Researcher: The target is a bacterial protein containing a polymerase beta nucleotidyltransferase domain. Its site spans a helical face, an adjoining strand and nearby loops, and the binder is a nanobody.

Target sequence: MDFGLKEFDLSYIIKKVSEFNEIEKAVIFGSRAKGNYKAGSDIDIAIMGDKVNFDVMSKLHSLLEDRGPLPYLFDIIDYTHLNHDELKAHIDRVGKVIYEKTVSNEKE

Starting nanobody: QVQLVESGGGLVQAGGSLRLSCAASGRTLSSSPVAWFRQAPGKEREFVAAVLRNGKTNYADSVKGRFTISRDNAKNTVFLQMNSLKPEDTAVYYCAAGVSSSYPNEEYRYQYWGQGTQVTVSS

Predicted structure:
């Protein structure tokens, strides 16, 4: 899965998402998930988690767009608290999981 | 959690002016895109104006030149100055905040919404 992104760029996104305990899962959607993106297309990310809030979203956005080394614009959606049925359906239909927090699999 | 509270609505004669306020609590809006949407009875909610993270503004064609959106970071408040009001401006006006500035006219970009304030413009 490359979404029109360099391997290092995708790995950076996943790493920053994983730094937030509040985020249980993250999904790329929109044109980059469908494969019909253009050179200037945003990276659309839906994040999931009961504890996701405005502060989490603002900090993640800043890490990816403002403070990070990547040349992309980012759109971040709080899927868990989203009140928009058509957008949820779009994300469910075309979204590709890039990160899922593994709690039970790491118990030894 | 952020809370948004709109104020400044009311009844005004056509040609008049109103200033709406959107005050935020719980978190600062200083780097967040903020928009106003409005919904008239029986119609779908529509975009009015936005102030983006970089300070740039965007307006619906129907209000351009009459409405001005502005941000006061010290008060954690966004304003909508509405001049030359028309009966078709009658609606409930909603303030909304998001994190991304892309596609600022689209409702789904704004995750947090106020309860709305009524604006009624009489002819």
């Amino acid at each position: 899965m490359d979404f029109g992104l360099k391997e290092f760029d995708l790995s950076y996104i996943i790493k920053k998402v994983s730094e937030f305990n509040e985020i249980e899962k993250a999904v790329i959607f929109g044109s980059r998930a469908k494969g019909n993106y253009k050179a200037g297309s945003d990276i659309d990310i839906a994040i999931m988690g009961d504890k996701v809030n405005f502060d989490v979203m603002s900090k993640l956005h800043s890490l990816l767009e403002d403070r990070g080394p990547l040349p992309y614009l980012f759109d971040i959606i709080d899927y868990t608290h989203l009140n928009h049925d058509e957008l949820k359906a779009h994300i469910d239909r075309v979204g590709k999981v890039i990160y899922e927090k593994t709690v039970s699999n790491e118990k030894e | 959690q952020v809370q948004l509270v709109e104020s400044g609505g009311g009844l005004v004669q056509a040609g008049g002016s109103l200033r709406l306020s959107c005050a935020a609590s719980g978190r600062t809006l200083s780097s967040s895109p903020v928009a106003w949407f409005r919904q008239a009875p029986g119609k779908e909610r529509e975009f009015v104006a936005a102030v983006l993270r970089n300070g740039k503004t965007n307006y619906a064609d129907s209000v351009k030149g009459r409405f001005t959106i502005s941000r006061d970071n010290a008060k954690n408040t966004v304003f909508l100055q509405m001049n030359s009001l028309k009966p078709e401006d009658t609606a409930v006006y909603y303030c909304a905040a998001g994190v991304s500035s892309s596609y600022p006219n689209e409702e789904y970009r704004y995750q947090y919404w106020g309860q709305g304030t009524q604006v009624t413009v009489s002819s």

Numbering runs sequentially along each chain, without an antibody scheme. How do the two meet?

Modeller: Every structure and binding effect described here is predicted by computation, not measured. Binder Val99, in CDR3, rests on the target's helical Phe54, Met57 and Ser58, while binder arginines 27, 53 and 109 pair with target aspartates. Each candidate makes swaps in the template, the best nanobody so far.

Researcher: What do p.Ser102Val and p.Tyr103Phe do in CDR3?

Modeller: Their predicted effect is negative. Both remove hydroxyls, including the one that hydrogen-bonds from binder Ser102 to target Asp42. That loss may matter, but the candidate has no reliable pose.

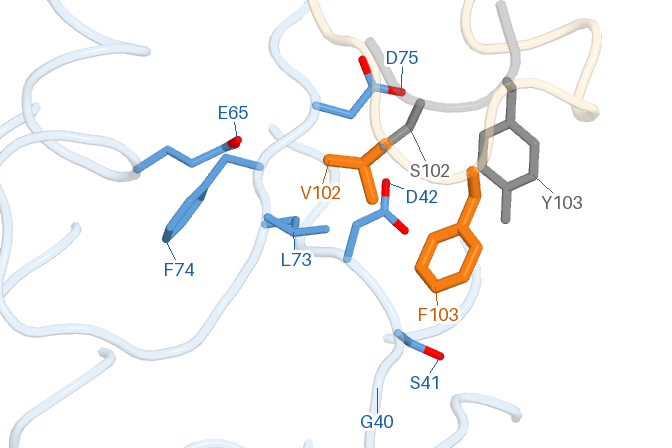
Swaps p.Ser102Val and p.Tyr103Phe near target Asp42 and Asp75, with old side chains gray, new ones orange and target residues blue. Only one of the repeated predictions is pictured each time, with dashes for its possible hydrogen bonds; the text goes by what most predictions agree on, which may be fewer bonds.

Researcher: And p.Val99Phe with p.Gln111Asp?

Modeller: The predicted effect is negative. Binder Gln111, in CDR3, grazes target Asp78, so an aspartate might be repelled. With the new arrangement uncertain, neither swap can be blamed alone.

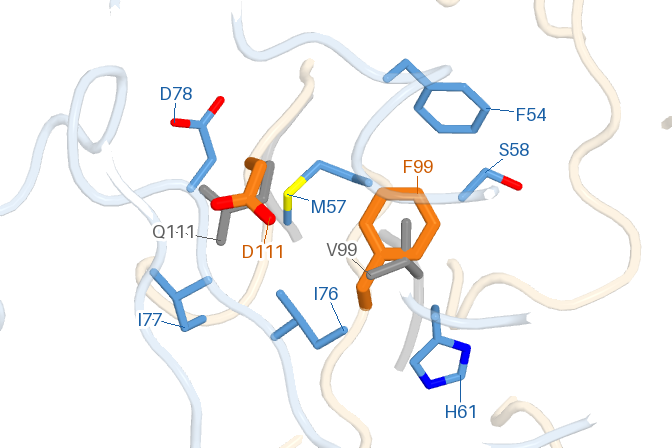
Swaps p.Val99Phe and p.Gln111Asp near target Phe54, Met57 and Asp78.

Researcher: What about p.Thr28Ile, p.Arg53Gln and p.Tyr112Phe, one in each CDR?

Modeller: Together they have a negative predicted effect. The new contacts are unclear, but glutamine cannot keep binder Arg53's salt bridge to target Asp66, and phenylalanine lacks the hydroxyl that binder Tyr112 offers the backbone of target Phe54.

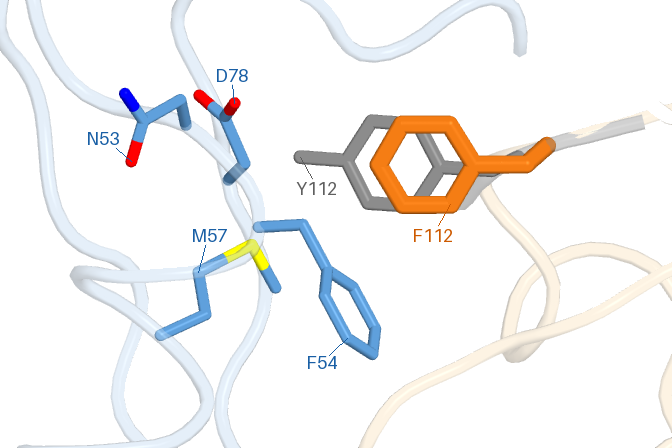
Swap p.Tyr112Phe beside target Phe54 and Met57.

Researcher: How do p.Leu29Arg and p.Tyr108Gln fare?

Modeller: The prediction is negative. In the template, CDR1's Leu29 leans on target Phe54, and CDR3's Tyr108 on target His84 and Leu87. More polar replacements may suit that packing less, though no dependable structure shows it.

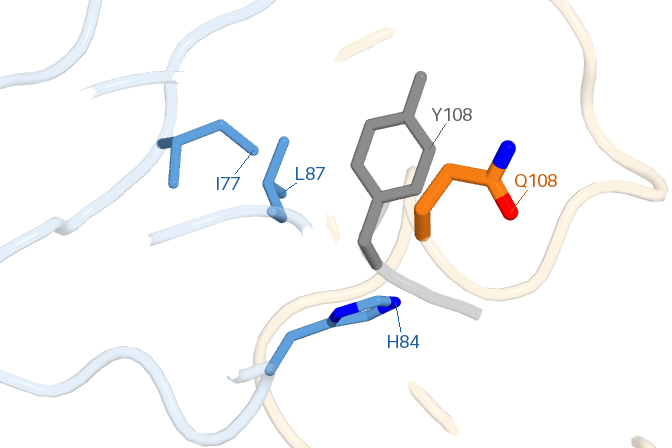
Swap p.Tyr108Gln beside target His84 and Leu87.

Researcher: And p.Arg53Ile with p.Ser102Gly?

Modeller: Again, a negative predicted effect. The pose is unresolved, but neither replacement has a polar side chain to offer the former partners, target Asp66 and Asp42.

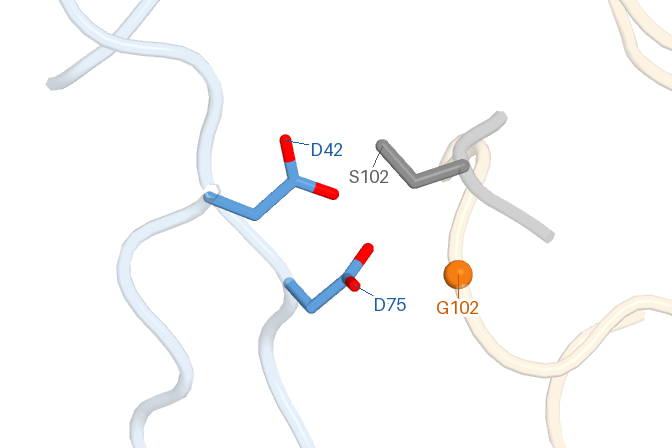
Swap p.Ser102Gly near target Asp42 and Asp75.

Researcher: What comes of p.Val99Phe with p.Tyr103Asn?

Modeller: The predicted effect is strongly positive, and this becomes the template. Binder Phe99 keeps valine's packing partners, reaches target His61 and forms a backbone hydrogen bond with target Ile76. Binder Asn103 hydrogen-bonds to target Asp75, which tyrosine only brushed. Binder Ser101 also gains bonds to target His61 and Glu65, although binder Leu29 loses its packing. The ring probably fills the helical face better, but its earlier pairing was unfavorable, so the credit stays with this combination.

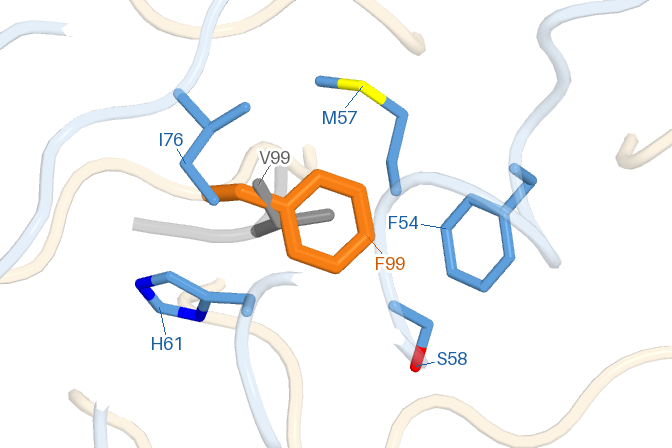
Swap p.Val99Phe among target Phe54, Met57, His61 and Ile76.

Researcher: What of p.Arg53Asn, p.Phe99Gly and p.Ser101Phe?

Modeller: Their predicted effect is strongly negative. They remove a salt-bridging charge, the packing ring and the hydroxyl that bonds to target His61 and Glu65. No trustworthy pose emerges, and the losses cannot be separated.

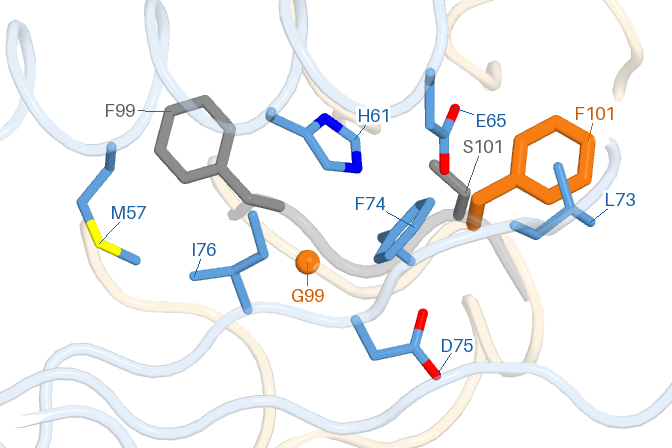
Swaps p.Ser101Phe and p.Phe99Gly, laid onto the template's pose, near target His61, Glu65 and Ile76.

Researcher: And p.Ser32Tyr with p.Tyr112Leu?

Modeller: A large negative effect is predicted. Both new residues lie against target Phe54, and binder Tyr32 adds a hydrogen bond to target Ser58. However, binder Arg53 and Ser101 lose their bonds to target His61, suggesting that a local gain can disturb neighboring contacts.

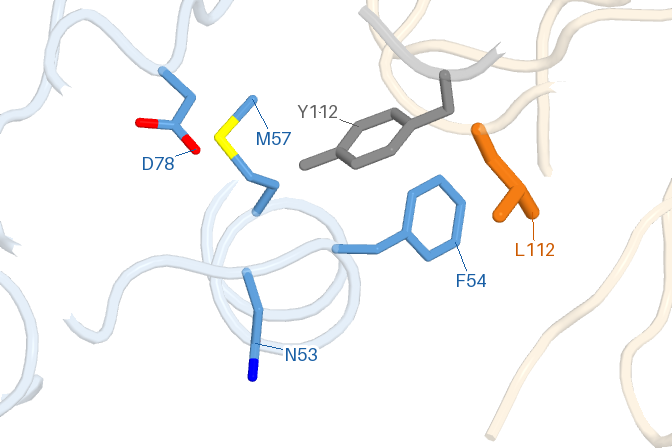
Swap p.Tyr112Leu beside target Phe54 and Met57.

Researcher: How about p.Pro33Lys with p.Phe99Met?

Modeller: The prediction is strongly negative. Methionine keeps the ring's partners, CDR1's Lys33 finds no stable contact, and binder Ser102 stops resting on target Asp42. These modest changes do not explain so large a drop.

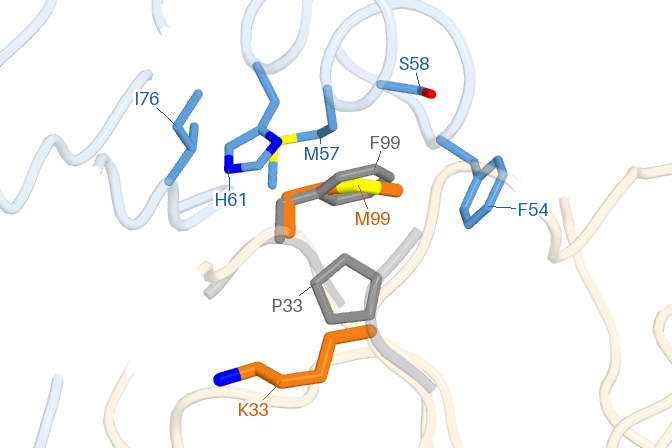
Swaps p.Phe99Met and p.Pro33Lys near target Met57 and His61.

Researcher: What do p.Arg53Ser and p.Tyr108Glu give?

Modeller: A positive predicted effect, so both enter the template. Binder Ser53 hydrogen-bonds to target Asp66 in place of the salt bridge, and binder Glu108 still lies against target His84 and Leu87. Binder Gln1 also picks up target Asn53 and Phe54. Apparently neither the arginine's charge nor the tyrosine's ring is essential.

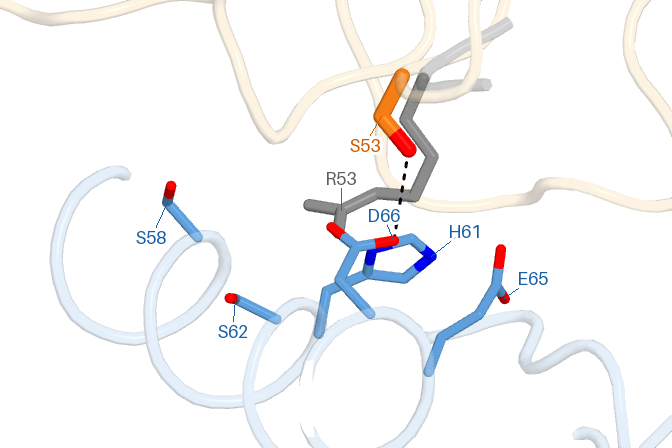
Swap p.Arg53Ser near target His61 and Asp66.

Researcher: And p.Ser32Ala, p.Pro33Thr and p.Leu52Thr, in CDR1 and CDR2?

Modeller: The predicted effect is positive, and all three carry forward. None of the new residues touches the target steadily. Instead, binder Ser31 gains packing on target Ser58 and a hydrogen bond to target Asp66, while binder Gln1 lets go. The swaps may work indirectly, through loop shape.

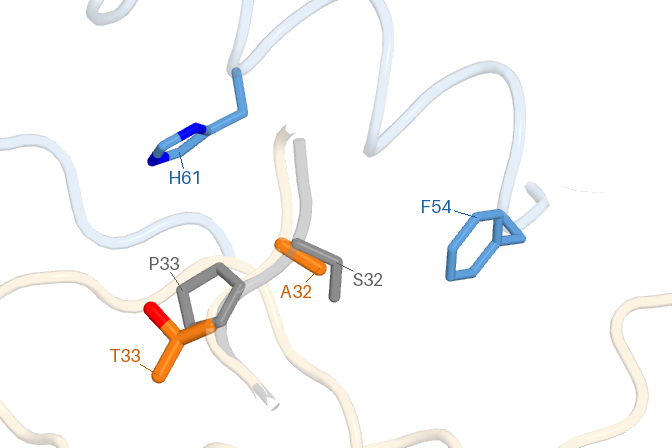
Swaps p.Ser32Ala and p.Pro33Thr near target Phe54 and His61.

Researcher: What about p.Ser30Tyr with p.Ser100Asn?

Modeller: The predicted effect is roughly neutral, so the template stays. Binder Tyr30 has no lasting partner, and binder Asn100 loses serine's hydrogen bond to target Asp75. New packing between binder Gln111 and target Ile77 may compensate.

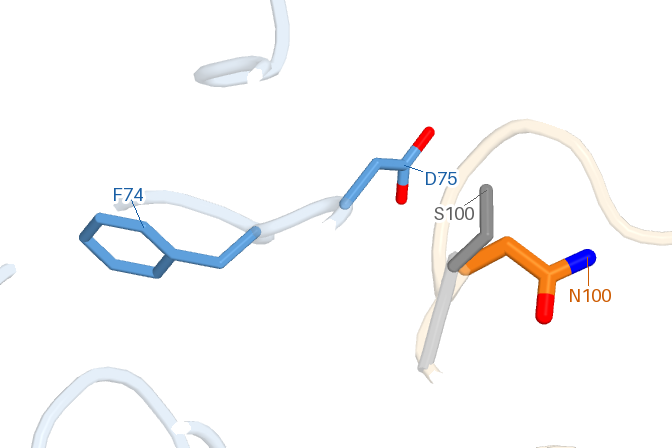
Swap p.Ser100Asn beside target Phe74 and Asp75.

Researcher: And p.Ser31Asp with p.Phe99Ile?

Modeller: This candidate's predicted effect is strongly negative. Binder Asp31 puts a negative charge beside target Asp66, where serine made a hydrogen bond, and binder Ser53 loses its bond there too. Binder Ile99 no longer covers target Phe54. Repulsion and lost packing could both contribute.

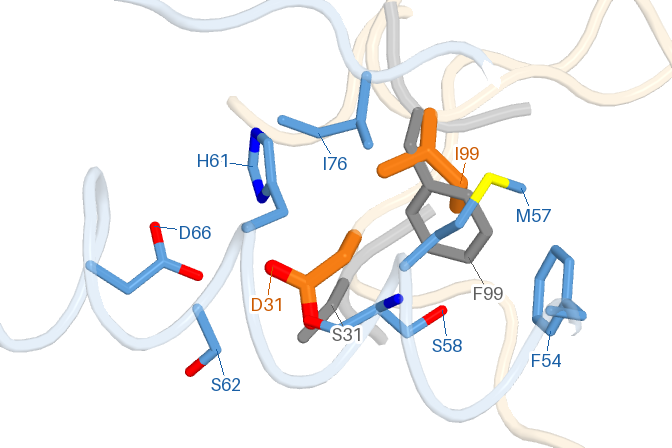
Swaps p.Phe99Ile and p.Ser31Asp near target Phe54, Ser58 and Asp66.

Researcher: How do p.Ser100Glu and p.Ser101Pro fare?

Modeller: They have a large negative predicted effect. The template's serines follow target Phe74 and Asp75, with binder Ser101 bonding through its backbone. Proline lacks a backbone amide hydrogen, and glutamate would bring acid near acid. Both explanations are inferences, since the candidate cannot be placed reliably.

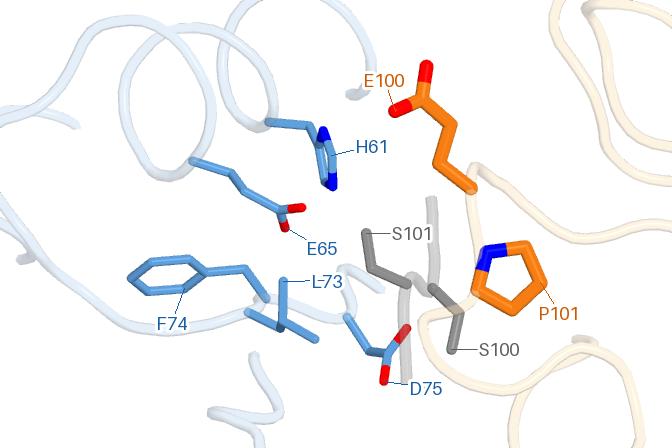
Swaps p.Ser101Pro and p.Ser100Glu near target Glu65, Phe74 and Asp75.

Researcher: What of p.Leu29Val with p.Phe99Gln?

Modeller: The prediction is strongly negative. Binder position 29 only skims target Phe54 either way. Binder Gln99 hydrogen-bonds to target Ser58, but both it and binder Arg27 lose their packing on target Phe54. Although binder Ala32 now meets that ring, the new contacts seem a poor substitute.

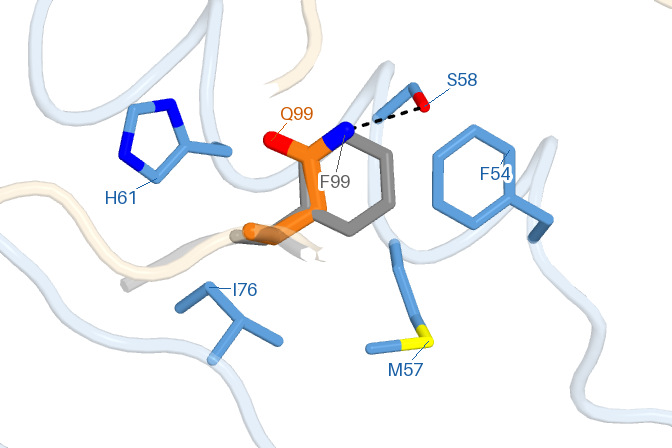
Swap p.Phe99Gln among target Phe54, Ser58 and His61.

Researcher: And p.Phe99Ser with p.Tyr112Met?

Modeller: Here too the predicted effect is strongly negative. Both swaps remove aromatic rings that lie against target Phe54, plausibly leaving it exposed, though the resulting pose is uncertain.

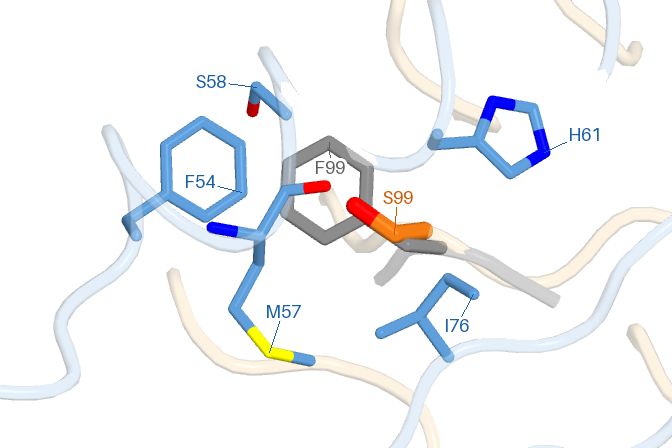
Swap p.Phe99Ser near target Phe54, Met57 and His61.

Researcher: What do p.Ser53Gly and p.Glu108Phe do?

Modeller: Their predicted effect is negative. Binder Phe108 meets target His84 and Leu87, as glutamate does. Glycine gives up the hydrogen bond to target Asp66, and binder Ser31 loses its bonds to target His61 and Asp66 while gaining one to target Ser58. That thinner polar network may be the cost.

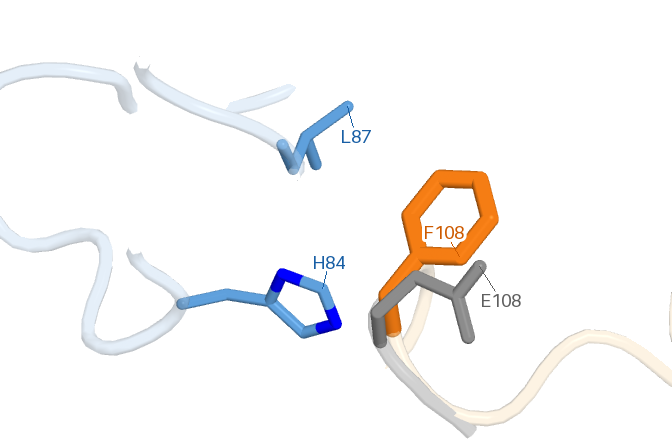
Swap p.Glu108Phe beside target His84 and Leu87.

Researcher: Which design comes out best overall?

Modeller: The template carrying p.Ser32Ala, p.Pro33Thr, p.Leu52Thr, p.Arg53Ser, p.Val99Phe, p.Tyr103Asn and p.Tyr108Glu. Against the start, its predicted effect is strongly positive, and its interface is modelled with confidence.

Final nanobody: QVQLVESGGGLVQAGGSLRLSCAASGRTLSSATVAWFRQAPGKEREFVAAVTSNGKTNYADSVKGRFTISRDNAKNTVFLQMNSLKPEDTAVYYCAAGFSSSNPNEEERYQYWGQGTQVTVSS

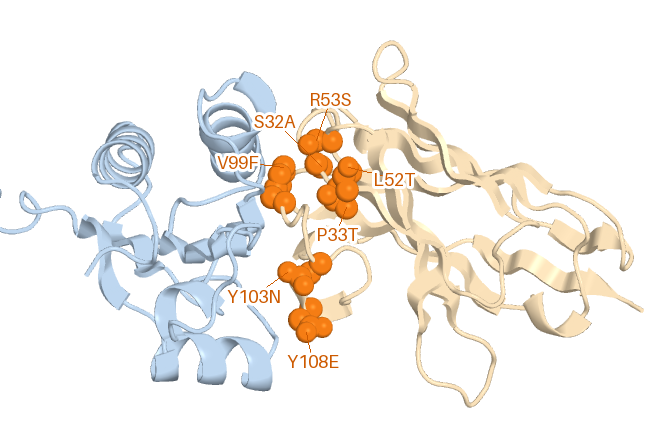
The whole final complex, with the target pale blue, the binder pale orange and side chains that differ from the start as orange spheres.

Researcher: So what does this target want from a binder?

Modeller: The predictions favor aromatic cover around target Phe54, from binder Phe99 and Tyr112, with binder Arg27 alongside bridging to target Asp55. Along the target strand from Phe74 to Ile76, they favor backbone pairing and small polar side chains: binder serines 100 to 102 and Asn103 gather around target Asp75, which binder Arg109 also engages. Target Asp66 is served by the hydroxyls of binder Ser31 and Ser53, while binder position 108 can pack with either a ring or glutamate.

They disfavor acids facing target aspartates, proline or bulk at binder 101, loss of the hydroxyl at binder 102, and replacement of binder Phe99 or Tyr112. Because every candidate combines swaps, each of these single-position preferences remains an inference.